A nanobody against a helix-turn-helix transcriptional regulator

The target was a helix-turn-helix transcriptional regulator from Pseudomonadota, possibly a single domain of it. All structures and binding effects described here were predicted by computation, and none was measured.

Target sequence: MREQISSRLREERRRLGFSSQADFAAEIGASSSSVHNYEAGKRSPDAEYLAKVAEIGGDVLYILTGQRSVGELAPDEAALLDNYRHSPPEKQSALREVGASFAQRDEAVKKARQSHR

Starting nanobody: QVQLVESGGGLVQAGGTLKLSCAASGSISGFKTMAWYRQAPGKQRELVASIYLSDSTLYADSVKGRFTISKDNAENTLYLRMNSLKPEDTAVYYCKAYNANRYTAKSYWGQGTQVTVSS

Predicted starting complex, target first:
């Protein structure tokens, strides 16, 4: 448990763009020694530390469980997902087909730009 | 992306007051962190103050009670009000904005403004 959490703490720091423990500590308002000790598995992080990590975009669910949260959705993204979840199965299938069509269209536009050089 | 431009630096006597501004070229309302850093000659750059998306703030111990960070989302501007200035506060002050989502993380830095506090 502690070793898995410490490893995911380090992984999250790097995903958030901090190669340095000291720069990360400054960003969240923690001491460099605390960041080091948590990432080395010498101590388990407390809730206040995890709240500081979450404040700058850290995925605390991932840190604690190994499972990524959905992350932050814009209000229009959240509404779209909620509407999808409340749609009957046949309409959900249609929505997935529309999404796949747009993704393939974006790839086709990129390919067409390259070929028109 | 976002360009950050600091202003309001200058020469001031000890005990004096300055207000630094950081004008952003775009919206600041979504940044998870905005912050002031400073770098004195021969020293490493250090955090002075941060303001988070929640409007909570963080101050270095050396400036706590003397400096105030704030932001104005309508004007896309970050501020640092510096009271009771000391010669030790002499440094180049940098504005920083930071954001991250699941897939990307990015910091934006200004070019800095010089603050010199004479004894």
């Amino acid at each position: 448990m502690r070793e898995q959490i410490s490893s995911r703490l380090r992984e999250e720091r790097r995903r958030l763009g901090f190669s340095s423990q000291a720069d990360f500590a400054a960003e969240i308002g923690a001491s460099s020694s605390s960041v080091h000790n948590y990432e080395a598995g010498k101590r388990s992080p407390d809730a206040e530390y995890l709240a500081k990590v979450a404040e700058i975009g850290g995925d605390v669910l991932y840190i604690l469980t190994g499972q990524r949260s959905v992350g932050e959705l814009a209000p229009d993204e959240a509404a779209l997902l909620d509407n999808y979840r409340h749609s009957p199965p046949e309409k959900q299938s249609a929505l997935r087909e529309v999404g796949a069509s747009f993704a393939q269209r974006d790839e086709a536009v990129k390919k067409a730009r390259q070929s028109h050089r | 992306q976002v360009q950050l431009v600091e202003s309001g630096g200058g020469l001031v006597q000890a005990g004096g007051t300055l207000k630094l501004s950081c004008a952003a070229s775009g919206s600041i309302s979504g940044f998870k962190t905005m912050a002031w850093y400073r770098q004195a000659p021969g020293k490493q750059r250090e955090l002075v103050a941060s303001i988070y998306l929640s409007d909570s703030t963080l101050y270095a111990d050396s400036v706590k009670g003397r400096f105030t960070i704030s932001k104005d989302n309508a004007e896309n501007t970050l501020y640092l009000r510096m009271n009771s200035l000391k010669p030790e506060d002499t440094a180049v002050y940098y504005c920083k904005a930071y954001n991250a989502n699941r897939y990307t993380a990015k910091s934006y830095w200004g070019q800095g403004t010089q603050v010199t506090v004479s004894s």

Residues are numbered sequentially along each chain, without an antibody numbering scheme. The starting binder met the target's helical residue E27 with a salt bridge from K96 and hydrogen bonds from T33 and Y52. Its CDR1 residue K32 lay against target I56 and G57 and paired with E72, while CDR2 reached target E55 and G29. In CDR3, Y98 rested among target F18, E27 and I56, and the backbone of N101 and R102 bonded to target R15. Each mutant was built on the best design so far, called the reference, and compared with it.

1. The model said that Y52L, L58N and S107H together strengthened the interface. Binder L52 kept contact with target E55 but lacked the tyrosine's hydrogen bond to the target E27 backbone, which binder N58 and S50 now engaged. Binder Y37 also bonded to that glutamate. H107, replacing a serine with no steady partner, lay against target G17 and F18 and took over from binder Y98 in bonding to the target L16 backbone. The richer network probably outweighed the loss of binder K32's salt bridge, though no single swap could be credited. All three were carried forward.

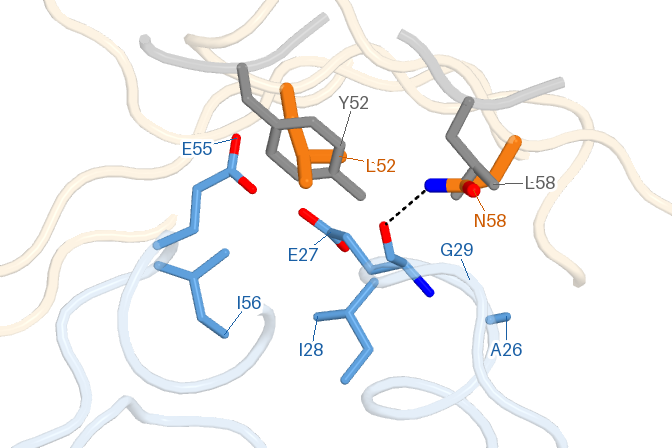
Y52L and L58N near target E27, G29 and E55, with old side chains gray, new ones orange and target residues blue. The close-ups each come from a single predicted structure, whose polar contacts are dashed; a bond that most other predictions lack is treated as absent in the text.

2. Predicted binding by the N99I, K106S and H107S mutant trailed far behind that of the reference. Binder positions 99 and 106 had no steady contact before or after. Serine at 107 gave up the histidine's hold on target L16, G17 and F18, and binder Y98 shifted from target I56 to bond with the L16 backbone. Removing the histidine was the likeliest cause, and the swaps were dropped.

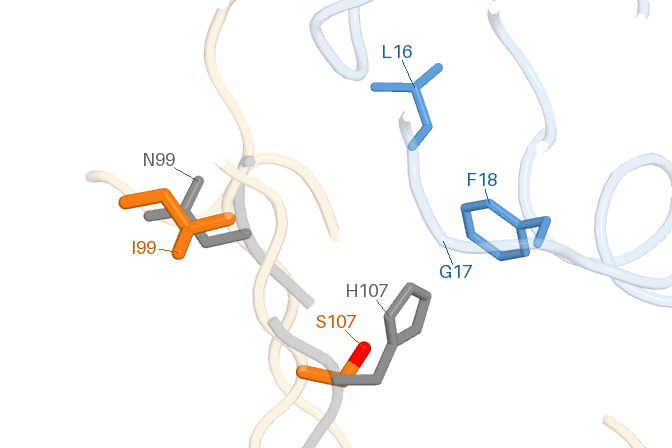
H107S and N99I, shown with target L16, G17 and F18.

3. Under A100W, computed affinity went down sharply. The alanine had only grazed target L16 and I56, whereas tryptophan pressed against R15, L16 and G57. Meanwhile binder R102 lost its backbone bond to target R15, and binder K32 left target G57. The large ring apparently gained its contacts by crowding its neighbours, so alanine stayed.

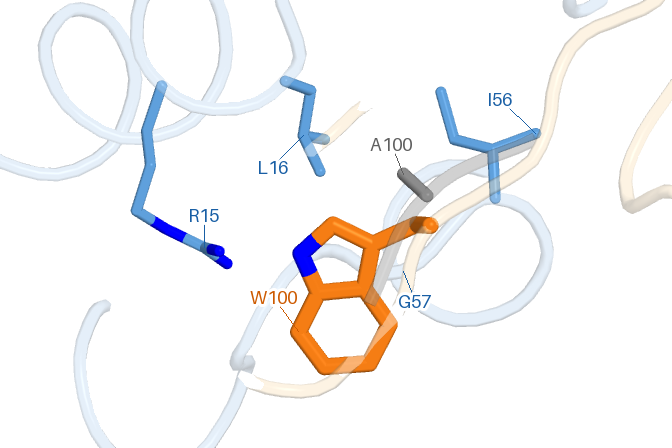
A100W among target R15, L16, I56 and G57.

4. The model indicated that L52V weakened the interface. Valine still touched target E55, but binder S50 and N58 both lost their hydrogen bonds to the target E27 backbone. A shorter side chain, branched close to the main chain, may have changed how CDR2 sat against the helix. Leucine was retained.

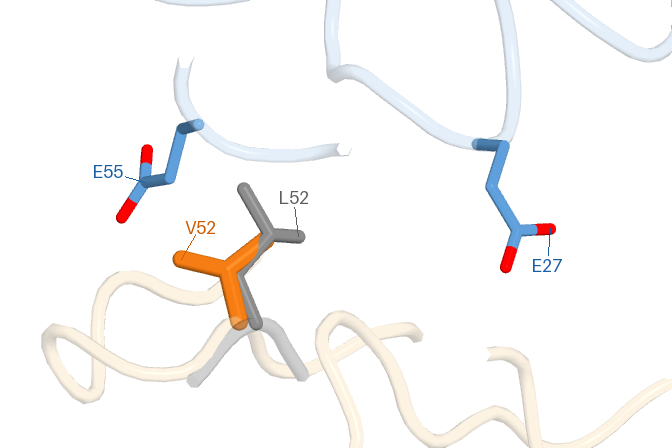
L52V beside target E27 and E55.

5. Modelled binding by the L53G, Y98S and A100S mutant fell far short of the reference. Binder Y98 had nestled among target L16, F18 and I56, and serine kept none of those contacts. Binder positions 53 and 100 merely brushed the target in either form. Vacating the hydrophobic patch was the most plausible cost, and none of the swaps was kept.

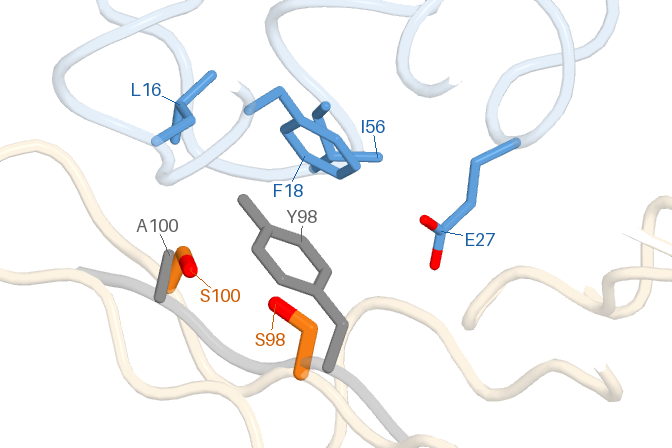
Y98S and A100S with target L16, F18, E27 and I56.

6. With K32R, L52F and H107Q, expected affinity went down. Binder R32 touched the same residues as the lysine, and F52 added contact with target I28 and I56. However, Q107 only skimmed target G17 and F18 and made no bond to L16, while binder Y37 and S50 lost their bonds to target E27. The extra packing seemingly could not repay those losses, and the reference stood.

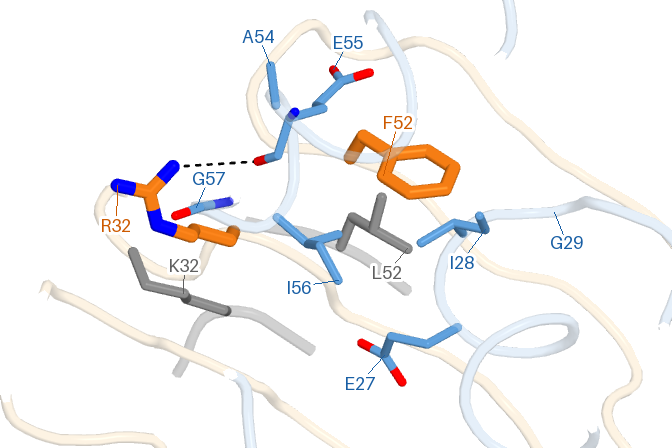
K32R and L52F near target I28, E55, I56 and G57.

7. According to the model, T33I strengthened the interface. Threonine had hydrogen-bonded to target E27. Isoleucine gave up that bond but still lay against E27 and also reached target I56, while binder Y37 gained packing with the glutamate. Because E27 had other polar partners, nonpolar surface was probably worth more here than a hydroxyl. I33 joined the reference.

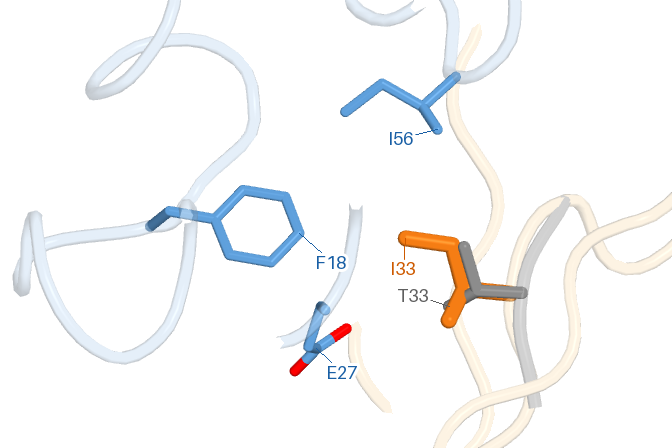
T33I with target F18, E27 and I56.

8. Predicted binding by the N99E mutant resembled that of the reference. Neither side chain had a lasting target contact, which may explain why the added charge mattered little. Elsewhere, binder H107 gained a bond to the target G17 backbone and binder R102 lost its packing against target V70. The swap was not adopted.

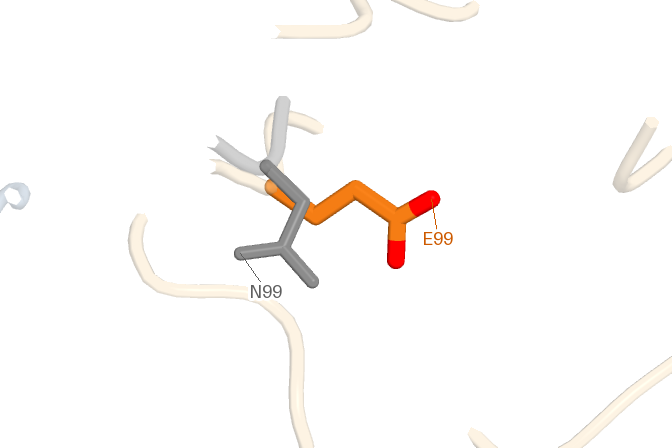
N99E, with no target residue close enough to be drawn.

9. Under D55G, computed affinity held steady. This CDR2 position of the binder engaged the target neither as aspartate nor as glycine, and no other contact changed. Its side chain appeared dispensable, but removing it brought no gain, so the reference kept aspartate.

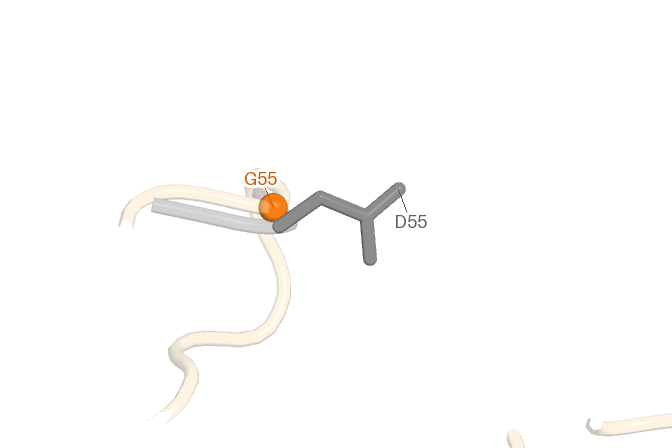
D55G in the binder, with no target residue near enough to show.

10. The model said that G30S, I33T and H107R greatly weakened the interface. Binder position 30 remained out of contact, and T33 traded packing with target I56 for its old bond to E27. R107 bonded to the target G17 backbone but lost the histidine's contacts with L16 and F18. Binder Y37 and L47 also stopped leaning against target E27. Undoing the isoleucine probably compounded the loss of the histidine, and the mutant was set aside.

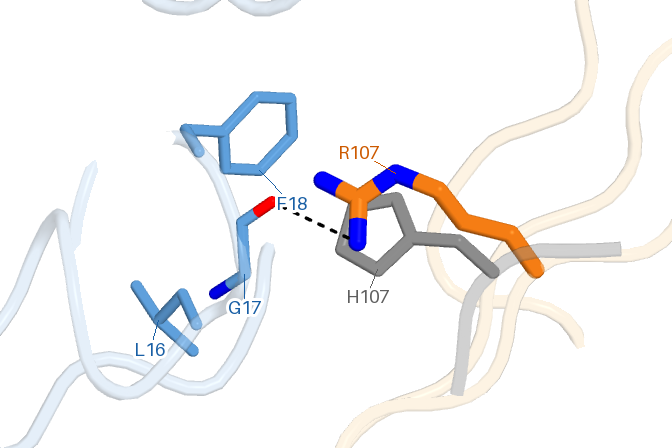
H107R beside target L16, G17 and F18.

11. Binding by the K32R, I33T and R102Y mutant was predicted to trail that of the reference. Binder R102 had bonded to target R15 and to the backbone of S69 and V70, whereas tyrosine only rested against V70. T33 again lacked contact with target I56. New bonds from binder R32 and Y103 to the target backbone, at E55 and L73 respectively, apparently did not compensate. The reference was unchanged.

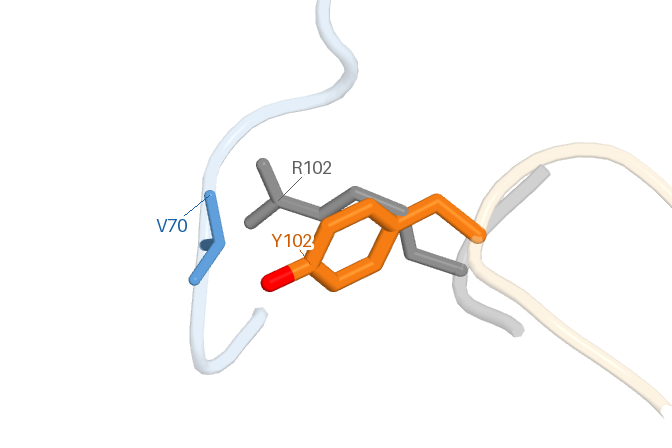
R102Y near target V70, with the old binder laid onto the new pose.

12. Under K32E, L52Q and R102H, modelled affinity dropped steeply. Binder E32 kept target I56 but lost G57, Q52 made only glancing contacts, and binder S54 lost its bond to target E55. H102 still engaged target R15, S69 and G71, exchanging V70 for D59. Bringing negative charge toward an acidic surface and making position 52 polar could both have hurt. These swaps were discarded.

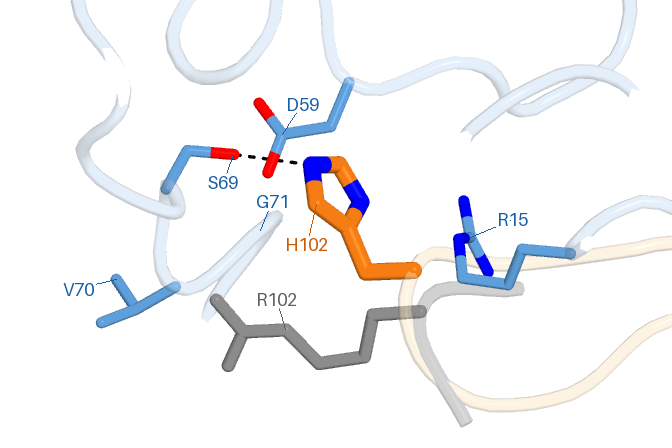
R102H with target R15, D59, S69, V70 and G71.

13. In the model, A100S left the interface about as strong as before. Where alanine had made only faint contact, serine bonded to the backbone of target I56, while binder K32 lost touch with target G57. Set beside the tryptophan result, this suggested that small size mattered more than polarity here. Alanine remained.

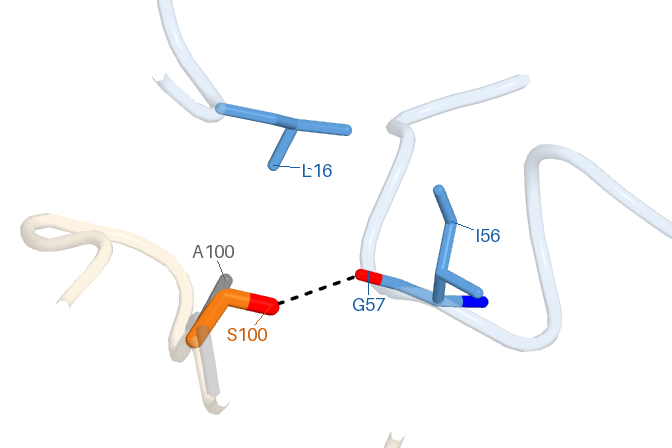
A100S beside target L16, I56 and G57.

14. Computed binding by the Y98A mutant lagged behind that of the reference. Alanine lost the tyrosine's packing with target L16, F18 and I56 and its bond to the I56 backbone, and no other contact changed. This isolated the value of the side chain at binder position 98, most likely as a cover for the hydrophobic patch. The swap was rejected.

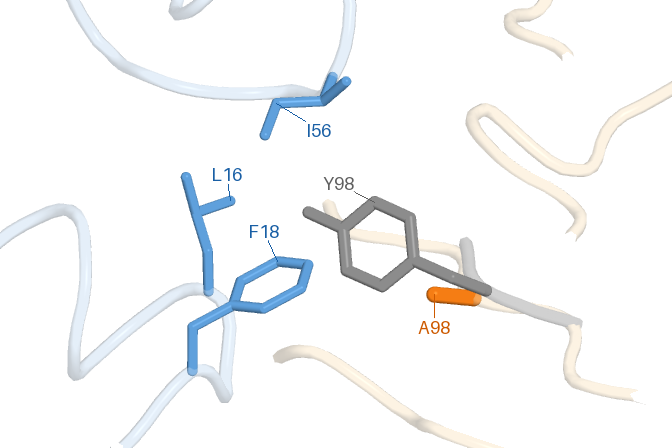
Y98A facing target L16, F18 and I56.

15. With K32R, I33T and H107Q, predicted affinity fell a long way. Binder R32 added a bond to the target E55 backbone, but T33 lost target I56, and Q107 lost the bond to target L16 and hardly reached G17 and F18. Binder Y37, S50 and K96 also lost packing around target E27. Loosening both regions at once may explain the size of the fall, and the reference held.

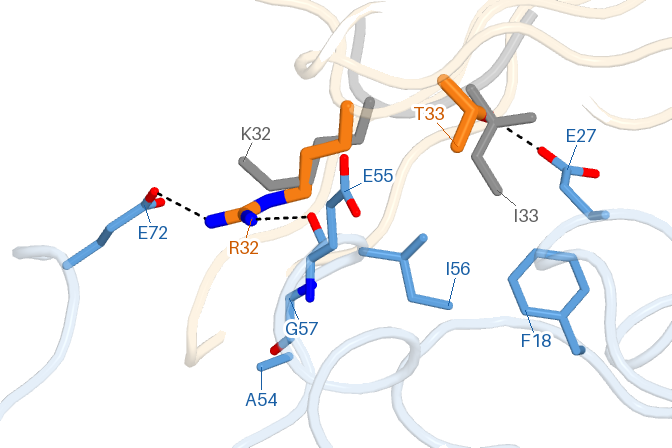
K32R and I33T near target E27, E55, I56 and G57.

16. The model suggested that L52E, K96R and N101L severely weakened the interface. In the reference, binder L52 touched target E55, binder K96 formed the salt bridge to target E27, and the binder N101 backbone bonded to target R15. The mutant could not be placed reliably, so its contacts offered no explanation. Repulsion between the new glutamate and the target's own was only a possibility. Nothing was carried forward.

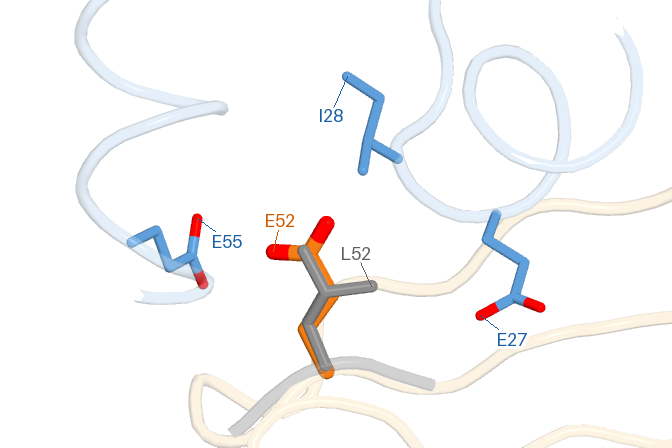
L52E near target E27, I28 and E55, with the mutant laid onto the earlier design's pose.

17. Expected binding by the N58Y, Y98L and R102Y mutant roughly matched that of the reference. Binder Y58 gave up the bond to the target E27 backbone and lay against I28 and G29, while L98 retained only target F18. Y102 kept its backbone bond to target R15 and this time spread over G57, G58, D59, S69 and G71. Gains there may have offset the thinner contact at binder position 98. The reference was kept.

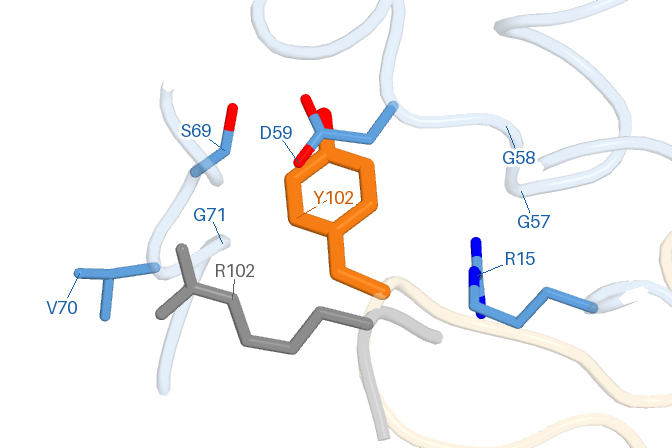
R102Y with target R15, G57 to D59 and S69 to G71, with the old binder laid onto the new pose.

18. Under Y98F, R102F and K106S, predicted affinity went up. Binder F98 lost the bond to the target I56 backbone but still covered L16, F18 and I56. F102 preserved the backbone bond to target R15 and exchanged arginine's other hydrogen bonds for broad contact with G58, D59, S69, V70 and G71. Glycines leave loop backbone exposed, which may suit a flat ring. Binder K32 left target G57, and binder position 106 still had no steady partner. All three swaps were kept, their separate contributions unresolved.

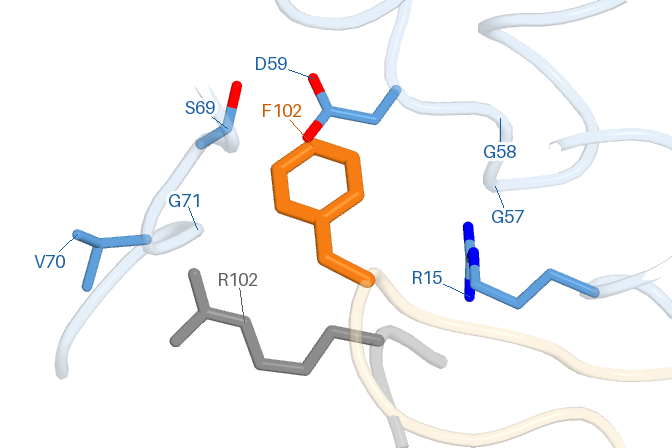
R102F with target R15, G58, D59 and S69 to G71.

That mutant was the best design overall, carrying T33I, Y52L, L58N, Y98F, R102F, K106S and S107H. It was predicted to bind far better than the starting nanobody, and its interface was modelled with confidence.

Final nanobody: QVQLVESGGGLVQAGGTLKLSCAASGSISGFKIMAWYRQAPGKQRELVASILLSDSTNYADSVKGRFTISKDNAENTLYLRMNSLKPEDTAVYYCKAFNANFYTASHYWGQGTQVTVSS

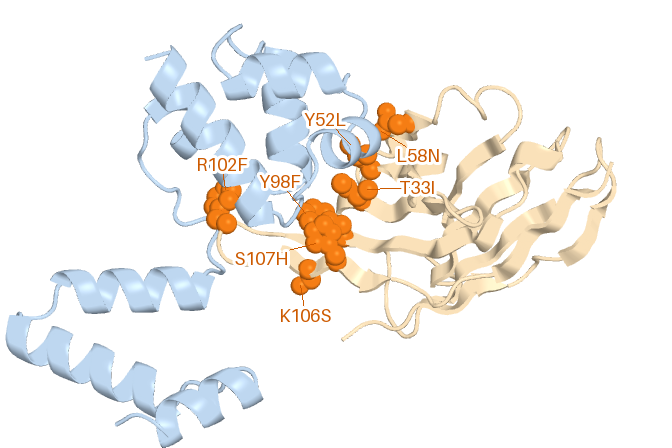
The whole final complex, with the target pale blue, the binder pale orange and the side chains that differ from the start as orange spheres.

The predictions favored a binder that surrounded target E27, with a salt bridge from K96, a hydrogen bond from Y37, and bonds from S50 and N58 to the glutamate's backbone. Beside that polar network they favored aliphatic side chains: isoleucine at binder position 33, spanning target E27 and I56, and leucine at binder position 52, against target E55. In CDR3 they favored a large hydrophobic residue at 98 over target L16, F18 and I56, and histidine at 107 along the target stretch from L16 to F18. Phenylalanine at binder position 102 appeared to suit the target loops around D59 and V70, with the backbone bond to R15 preserved. The support for binder H107 and F102 came only from combined swaps.

The predictions argued against bulk at binder position 100, a small residue at 98, valine at 52 and a return to threonine at 33. Less directly, they disfavored replacing binder H107 or placing acidic residues at binder positions 32 and 52, near the target's glutamates. Single swaps at binder positions 55 and 99, which had no steady target contact, made little predicted difference. Added contacts alone were a poor guide, since several mutants gained them while disturbing their neighbours and were predicted to bind less well.